# Side-chain swaps in a nanobody against TsaE

The target is the bacterial tRNA threonylcarbamoyladenosine biosynthesis protein TsaE.

Target sequence: MASASNGWRRPAISTSVDTSSVEETHELGRRLGSALKAGDVVGLEGDLGTGKTELVRGIAEALEVTGSVHSPTFVLHHRYQGRLPIEHFDLYRLEGMAWVDTGLDEPAPDAVTLIEWPERAGVLNAWATTLIRLTSRSANQRRLTLVRGPDRVREVFEHAPRD

Starting nanobody, numbered sequentially along the chain: EVQLVESGGGLVQPGRSLTLSCAASGFTSNPNFSGWYRQAPGKQRELVAAIIPFIIVVADSVKGRFTISRDNAKNSIYLQMNSLRPEDTALYYCAIEIEEEVGGGDTESHKYWGQGTQVTVSS

Predicted starting complex, target first:
Amino acid sequence: MASASNGWRRPAISTSVDTSSVEETHELGRRLGSALKAGDVVGLEGDLGTGKTELVRGIAEALEVTGSVHSPTFVLHHRYQGRLPIEHFDLYRLEGMAWVDTGLDEPAPDAVTLIEWPERAGVLNAWATTLIRLTSRSANQRRLTLVRGPDRVREVFEHAPRD
Amino acid sequence: EVQLVESGGGLVQPGRSLTLSCAASGFTSNPNFSGWYRQAPGKQRELVAAIIPFIIVVADSVKGRFTISRDNAKNSIYLQMNSLRPEDTALYYCAIEIEEEVGGGDTESHKYWGQGTQVTVSS
């Protein structure tokens, strides 16, 4: 569909980075974390084994978290303290669960919020200021696609090192 | 030292209501997860409703019928169960998770369970 205006709509930040190892995914996370600010909400979509938690580990490292970072898959939520608080959700186990919208829920404005499996909870998905989709290309290859995000995040994906 | 004691279970007729209570003690940090699970005979334990920072969720099977709430002053977690059905028959467990600092910026996550309270829905 073509528009007659100067407002050609780009796909929502359709920039991709390929990684070939856990270490490369971690490094992308580190760069992403350096670009995040308080109030950012990052959604990470992808099947099991696509590298979501490793990306989170890189983000946490860039935000100077000193403790261990583990997937909150079973427990749904962890909080880490770095130079900013991090609220880390994993909604994998919410399949078959419905969100109860109280109208009072909102992301913590002083924290970075990281949500694995954001599609499992609609209101959390609506909070996302950044959405990244992770897919497997092969046993060791992953593709991370920035579906939407602010310019500072888009720059991370557009200027990611080759490898 | 952390203790969760459920109460309020019982035998009720279909269509009736029950309120389950979970009295919590022995911790100093606010839980980052408070929830109710249930386990019917021959089935796996399943999450029914939970309070997680900033969100409340309920199982699709009980949406519109069950409501979870927490009273911080009484350190108690409640499950209001309305329009009960025979398939709601189960042992209901309260659970919380607490993250505690262990030094050096690390935290540990600890999950605690109650003993369970039986809900039986039968005419």

All structures and outcomes here are computed predictions, and none has been measured at the bench.

## Round 1: G105L

G105L, in the binder's CDR3, is predicted to be neutral. The glycine only grazes target T66 and G67, whereas leucine settles against T66. That added contact with a small polar residue apparently earns little, and the starting design remains the incumbent.

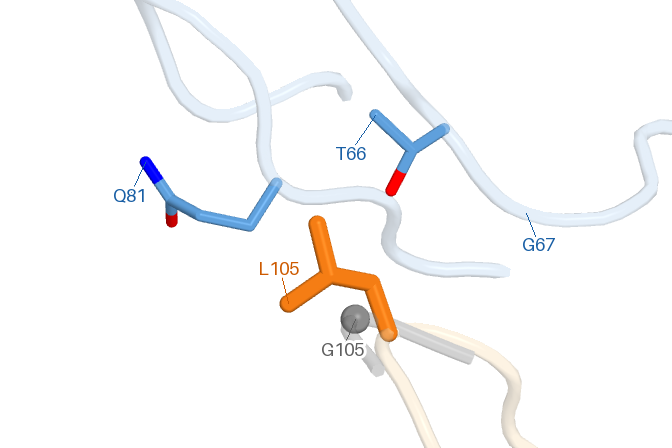
G105L beside target T66, G67 and Q81, with the old side chain gray, the new one orange and target residues blue. Throughout, dashed lines are the polar contacts of just the one model drawn; a bond that most other predictions lack is treated as absent in the text.

## Round 2: K111S

The CDR3 swap K111S scores below the incumbent. Lysine lies against target F74, probably through the hydrocarbon part of its long side chain. Serine may be too short to replace that contact, although its position is too uncertain to tell. K111 stays.

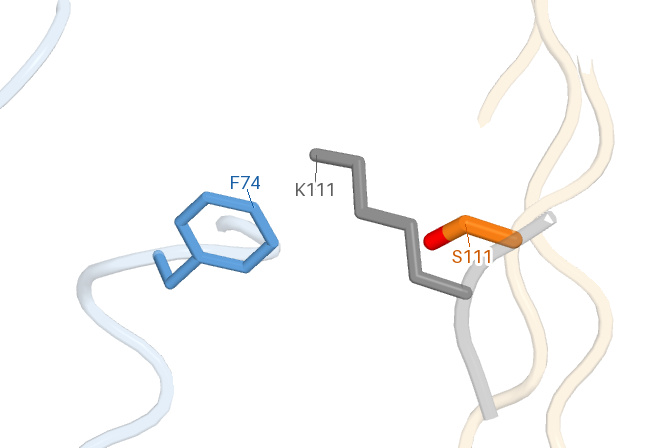
K111S with target F74.

## Round 3: F33I/V58L

Together, F33I in CDR1 and V58L in CDR2 are expected to hurt. Binder F33 rests on target L76, while binder V58 forms a backbone hydrogen bond with target A98 and touches V100. Neither replacement is placed reliably. Both remain hydrophobic, which suggests a problem of shape, but either swap could be responsible. The pair is dropped.

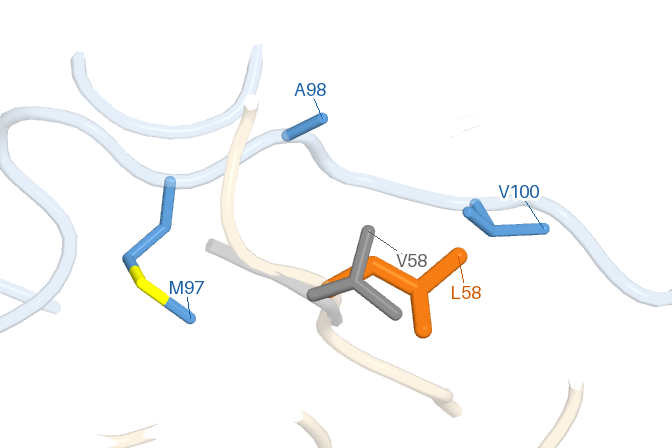
V58L near target M97, A98 and V100.

## Round 4: I55H/V58E

With I55H/V58E, both in CDR2, the modelled interface deteriorates sharply. Binder I55 sits among target F89, W99 and L124, and binder V58 covers target V100. The new residues have no dependable placement. Putting polar or charged groups against these nonpolar surfaces plausibly costs hydration without supplying partners in return, though the two effects cannot be separated. Neither swap is kept.

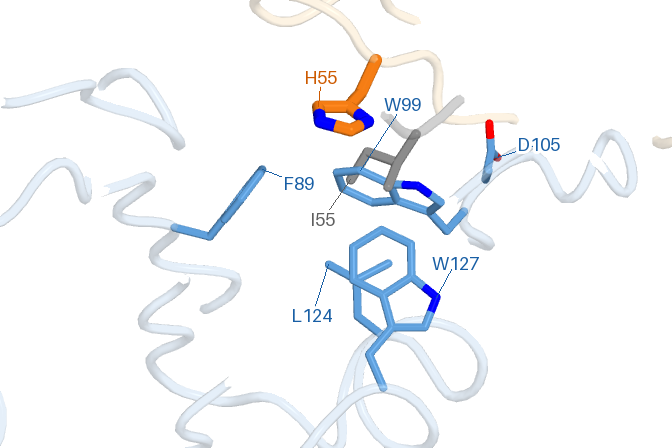
I55H among target F89, W99, D105, L124 and W127.

## Round 5: I52Q/A59K

The CDR2 pair I52Q/A59K is predicted to destabilize the complex. Binder I52 fits against target L76, H77 and F89, whereas binder A59 only brushes target G96 and M97. Where the replacements sit is unclear. An amide may suit the largely nonpolar patch less well than isoleucine, or lysine may be awkward in alanine's small space. The incumbent stands.

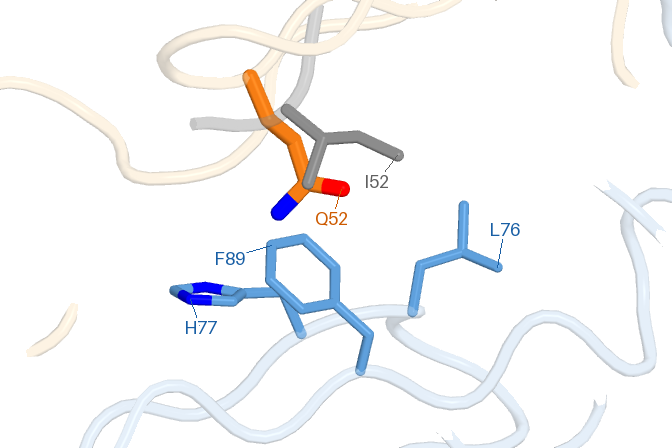
I52Q, with the variant laid onto the earlier design's pose, beside target L76, H77 and F89.

## Round 6: K111E

K111E is predicted to be deleterious. The swap reverses the charge of the CDR3 residue that leans on target F74, and the glutamate cannot be located with confidence. Since serine also scores below lysine, negative charge is unlikely to be the only way to weaken this site, and side-chain reach may matter too. Lysine is retained.

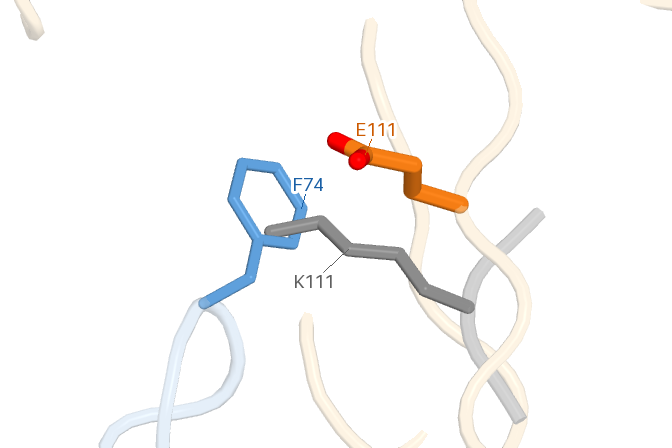
K111E next to target F74.

## Round 7: I55Q

On its own, I55Q in CDR2 scores below the incumbent and is discarded. Isoleucine's contacts with target F89, W99 and L124 give way to an uncertain arrangement. Unlike round 4, this round isolates binder position 55, supporting the inference that these aromatic and aliphatic neighbors prefer a nonpolar partner.

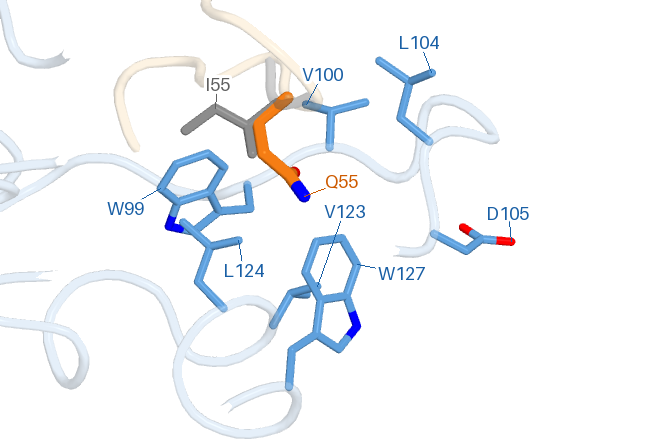
I55Q with target residues including W99, V100, L124 and W127.

## Round 8: P53A

P53A in CDR2 is predicted to stabilize the complex. Proline touches target H77, and alanine keeps that contact while also meeting target F89. Next door, binder I52 gains a contact with target L94. Removing proline's ring may relax the backbone enough for this stretch to sit more snugly, which would explain how a smaller residue reaches more of the target. The P53A design becomes the incumbent.

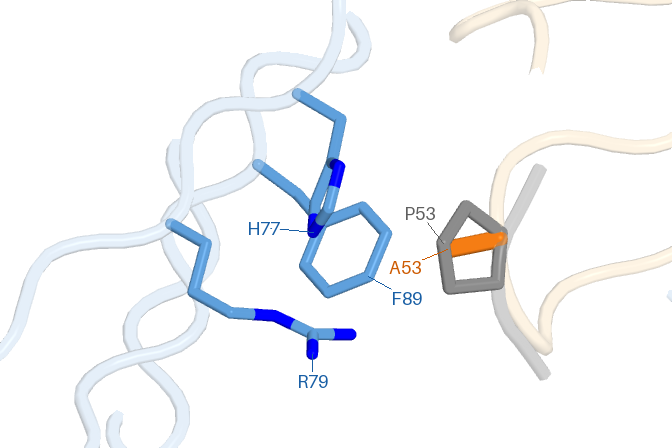
P53A alongside target H77, R79 and F89.

## Round 9: V57Y

V57Y, also in CDR2, is expected to hurt badly. Valine nestles against target L94, M97 and A98, but the prediction offers no trustworthy position for tyrosine. The swap adds both a ring and a hydroxyl. Burying that hydroxyl among nonpolar residues is one possible cost, although this round alone cannot distinguish polarity from size. The incumbent keeps V57.

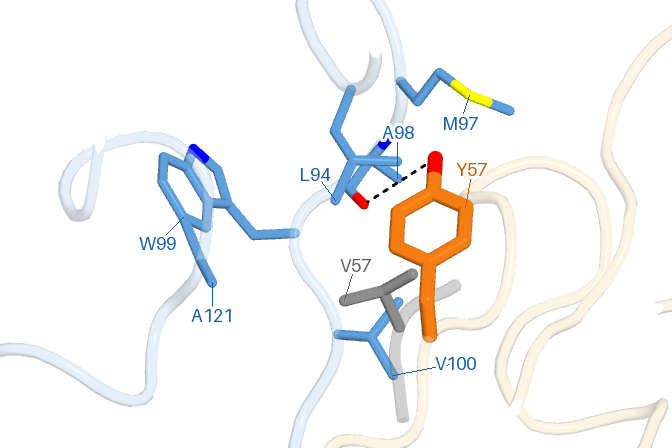
V57Y among target L94, M97, A98, W99, V100 and A121.

## Round 10: K111Q

K111Q scores about level with the incumbent. In the current model, this CDR3 lysine lies near the similarly charged target R93, while glutamine makes no persistent target contact. Relief of that repulsion may offset whatever lysine contributes. Glutamine is longer than serine and lacks glutamate's charge, but those swaps precede P53A, so the comparison is loose. The swap is not carried forward.

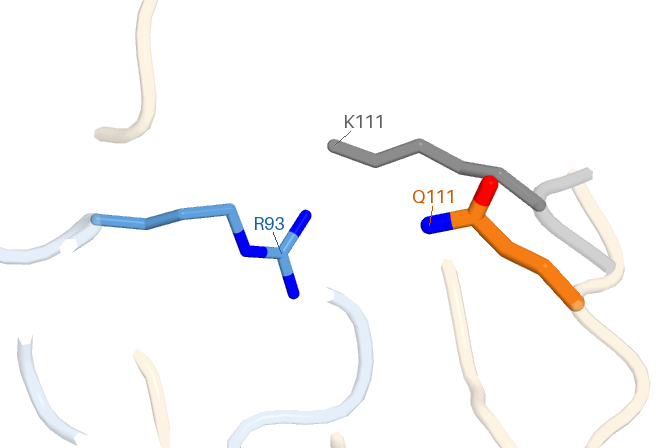
K111Q with target R93.

## Round 11: F54G

The CDR2 swap F54G is predicted to be strongly deleterious. In the incumbent, the phenylalanine lies against target F89, E106, P107 and W127, whereas the glycine's placement is unreliable. Deleting the ring removes a broad hydrophobic surface and makes the backbone more flexible, and both could contribute. F54 stays.

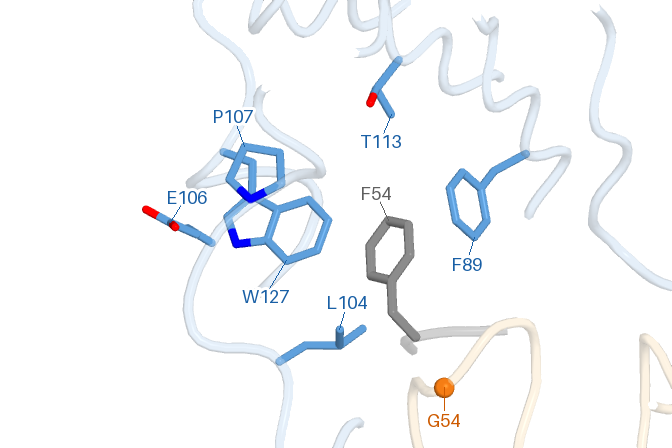
F54G amid target F89, L104, E106, P107, T113 and W127.

## Round 12: F54S/G105V

The modelled interface deteriorates with F54S/G105V. In CDR2, serine gives up the ring's contacts with target F89, E106, P107 and W127 and merely skims target D105. In CDR3, valine has the same faint contact with target S68 as glycine. Given round 11, loss of the ring is the likelier cause, though G105V is not tested alone. Both swaps are set aside.

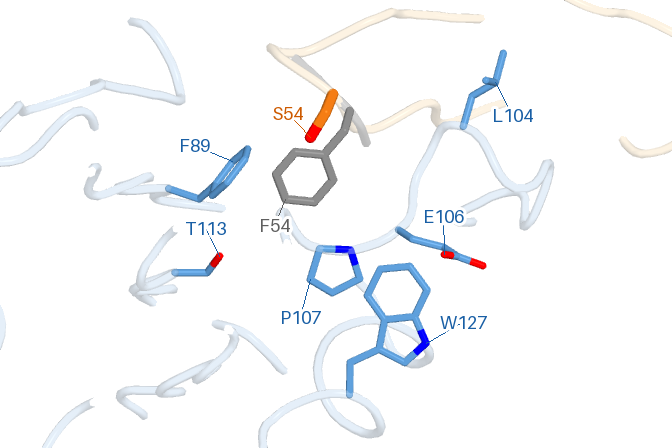
F54S with target residues including F89, E106, P107 and W127.

## Round 13: I55L/E97D

I55L in CDR2 and E97D in CDR3 are jointly predicted to be beneficial. Binder I55 at this point touches only target F89, while leucine also reaches target L91 and W99. Binder E97 has a salt bridge to target R93, which the shorter aspartate trades for a glancing contact with target V75. Elsewhere, binder F54 picks up target E87, and binder K111 is no longer close to the positive charge of target R93.

Better nonpolar fit and reduced repulsion may outweigh the lost salt bridge, but neither swap can take the credit alone. Both join P53A in the incumbent.

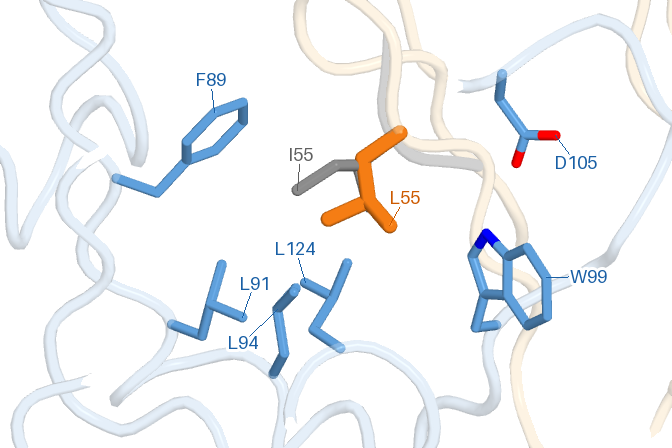
I55L among target F89, L91, L94, W99, D105 and L124.

## Round 14: V57R/S109Y

V57R/S109Y scores far below the incumbent. Binder V57 in CDR2 contacts target L94, M97 and A98, and binder S109 in CDR3 rests on target V75. The model leaves both replacements poorly defined. Arginine's charge seems ill suited to the hydrophobic site, though a bulky tyrosine could also disturb CDR3. The pair is rejected.

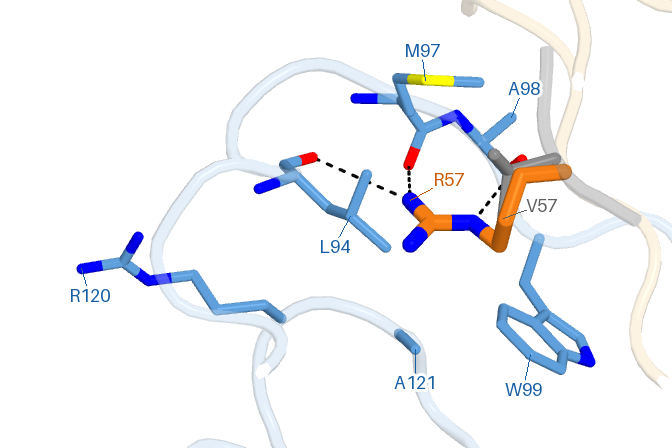
V57R near target L94, M97, A98, W99, R120 and A121.

## Round 15: I52W/S109V

I52W/S109V is predicted to destabilize the complex. In CDR2, tryptophan meets the same target residues as isoleucine: L76, H77, F89 and L94. In CDR3, valine keeps serine's contact with target V75 and adds H78. Binder N30 and E99 gain hydrogen bonds to target R79, but binder A53 loses target H77 and binder F54 loses target E87.

The large indole may nudge its CDR2 neighbors out of place, although these mixed changes do not clearly explain the result. The incumbent is unchanged.

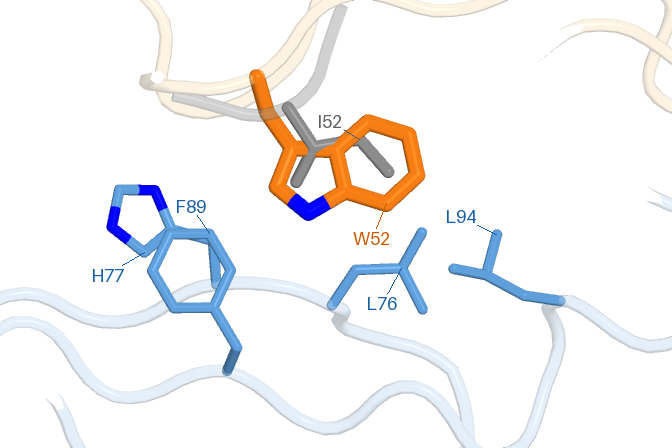
I52W beside target L76, H77, F89 and L94.

## Round 16: V57F

With V57F in CDR2, the modelled interface improves. Phenylalanine retains valine's contacts with target L94, M97 and A98 and extends to L91, W99, A121 and L124. Binder L55 loses its contact with target W99, and the hydrogen bond from binder N32 shifts from the backbone of target H77 to its side chain.

The site appears to have room for a nonpolar ring. This points to the hydroxyl as tyrosine's liability in round 9, with the caveat that the tyrosine variant lacks I55L/E97D. V57F is kept.

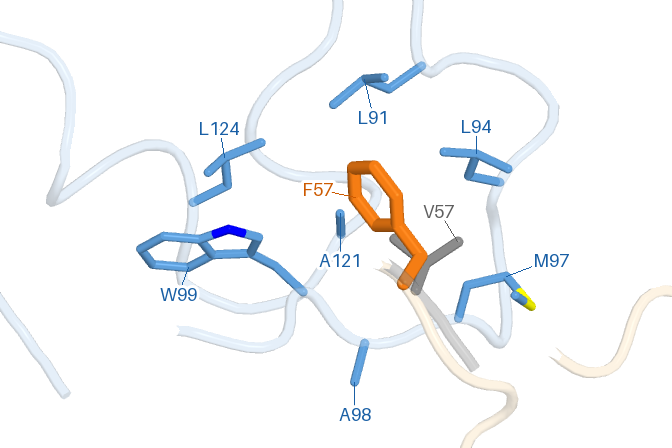
V57F among target L91, L94, M97, A98, W99, A121 and L124.

## P53A/I55L/V57F/E97D and what the predictions favor

The best design overall carries P53A/I55L/V57F/E97D. It scores far above the starting nanobody, and its interface is predicted with moderate confidence.

Final sequence: EVQLVESGGGLVQPGRSLTLSCAASGFTSNPNFSGWYRQAPGKQRELVAAIIAFLIFVADSVKGRFTISRDNAKNSIYLQMNSLRPEDTALYYCAIDIEEEVGGGDTESHKYWGQGTQVTVSS

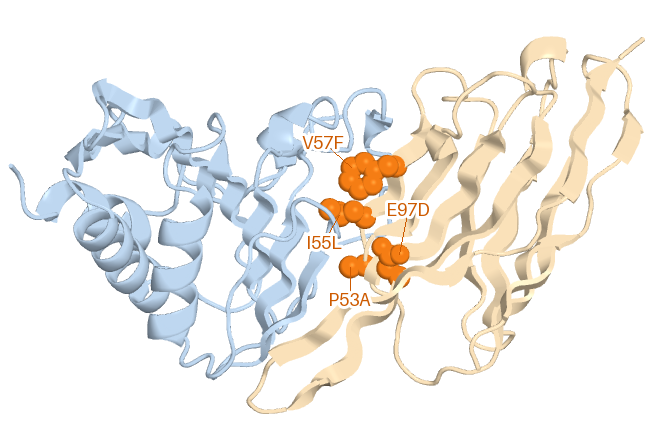
The whole final complex, with the target pale blue, the binder pale orange and the side chains of P53A/I55L/V57F/E97D as orange spheres.

The predictions favor a hydrophobic CDR2 as the core of the interface. Binder I56, V58 and the framework residue D60 form backbone hydrogen bonds with target V100, A98 and G96, respectively, while nearby side chains cover the target surface around F89 and L94. The preferred binder residues are isoleucine at 52, a small alanine at 53, and phenylalanine at both 54 and 57. Position 55 suits an aliphatic side chain, with leucine favored in combination with E97D.

Around this core, binder F33, L47 and S109 touch target L76, M97 and V75, and binder N30, N32, E99 and D106 form hydrogen bonds with target R79, H77, H78 and S68, in that order. No round isolates their individual worth. Binder position 105 tolerates leucine, and 111 tolerates glutamine.

The predictions argue against removing the ring at binder position 54, placing polar or charged groups at 55 or 57, and using serine or glutamate at 111. Paired swaps also suggest caution with glutamine or tryptophan at 52 and with replacing V58. Added bulk is most clearly favored at 57, provided it is wholly nonpolar.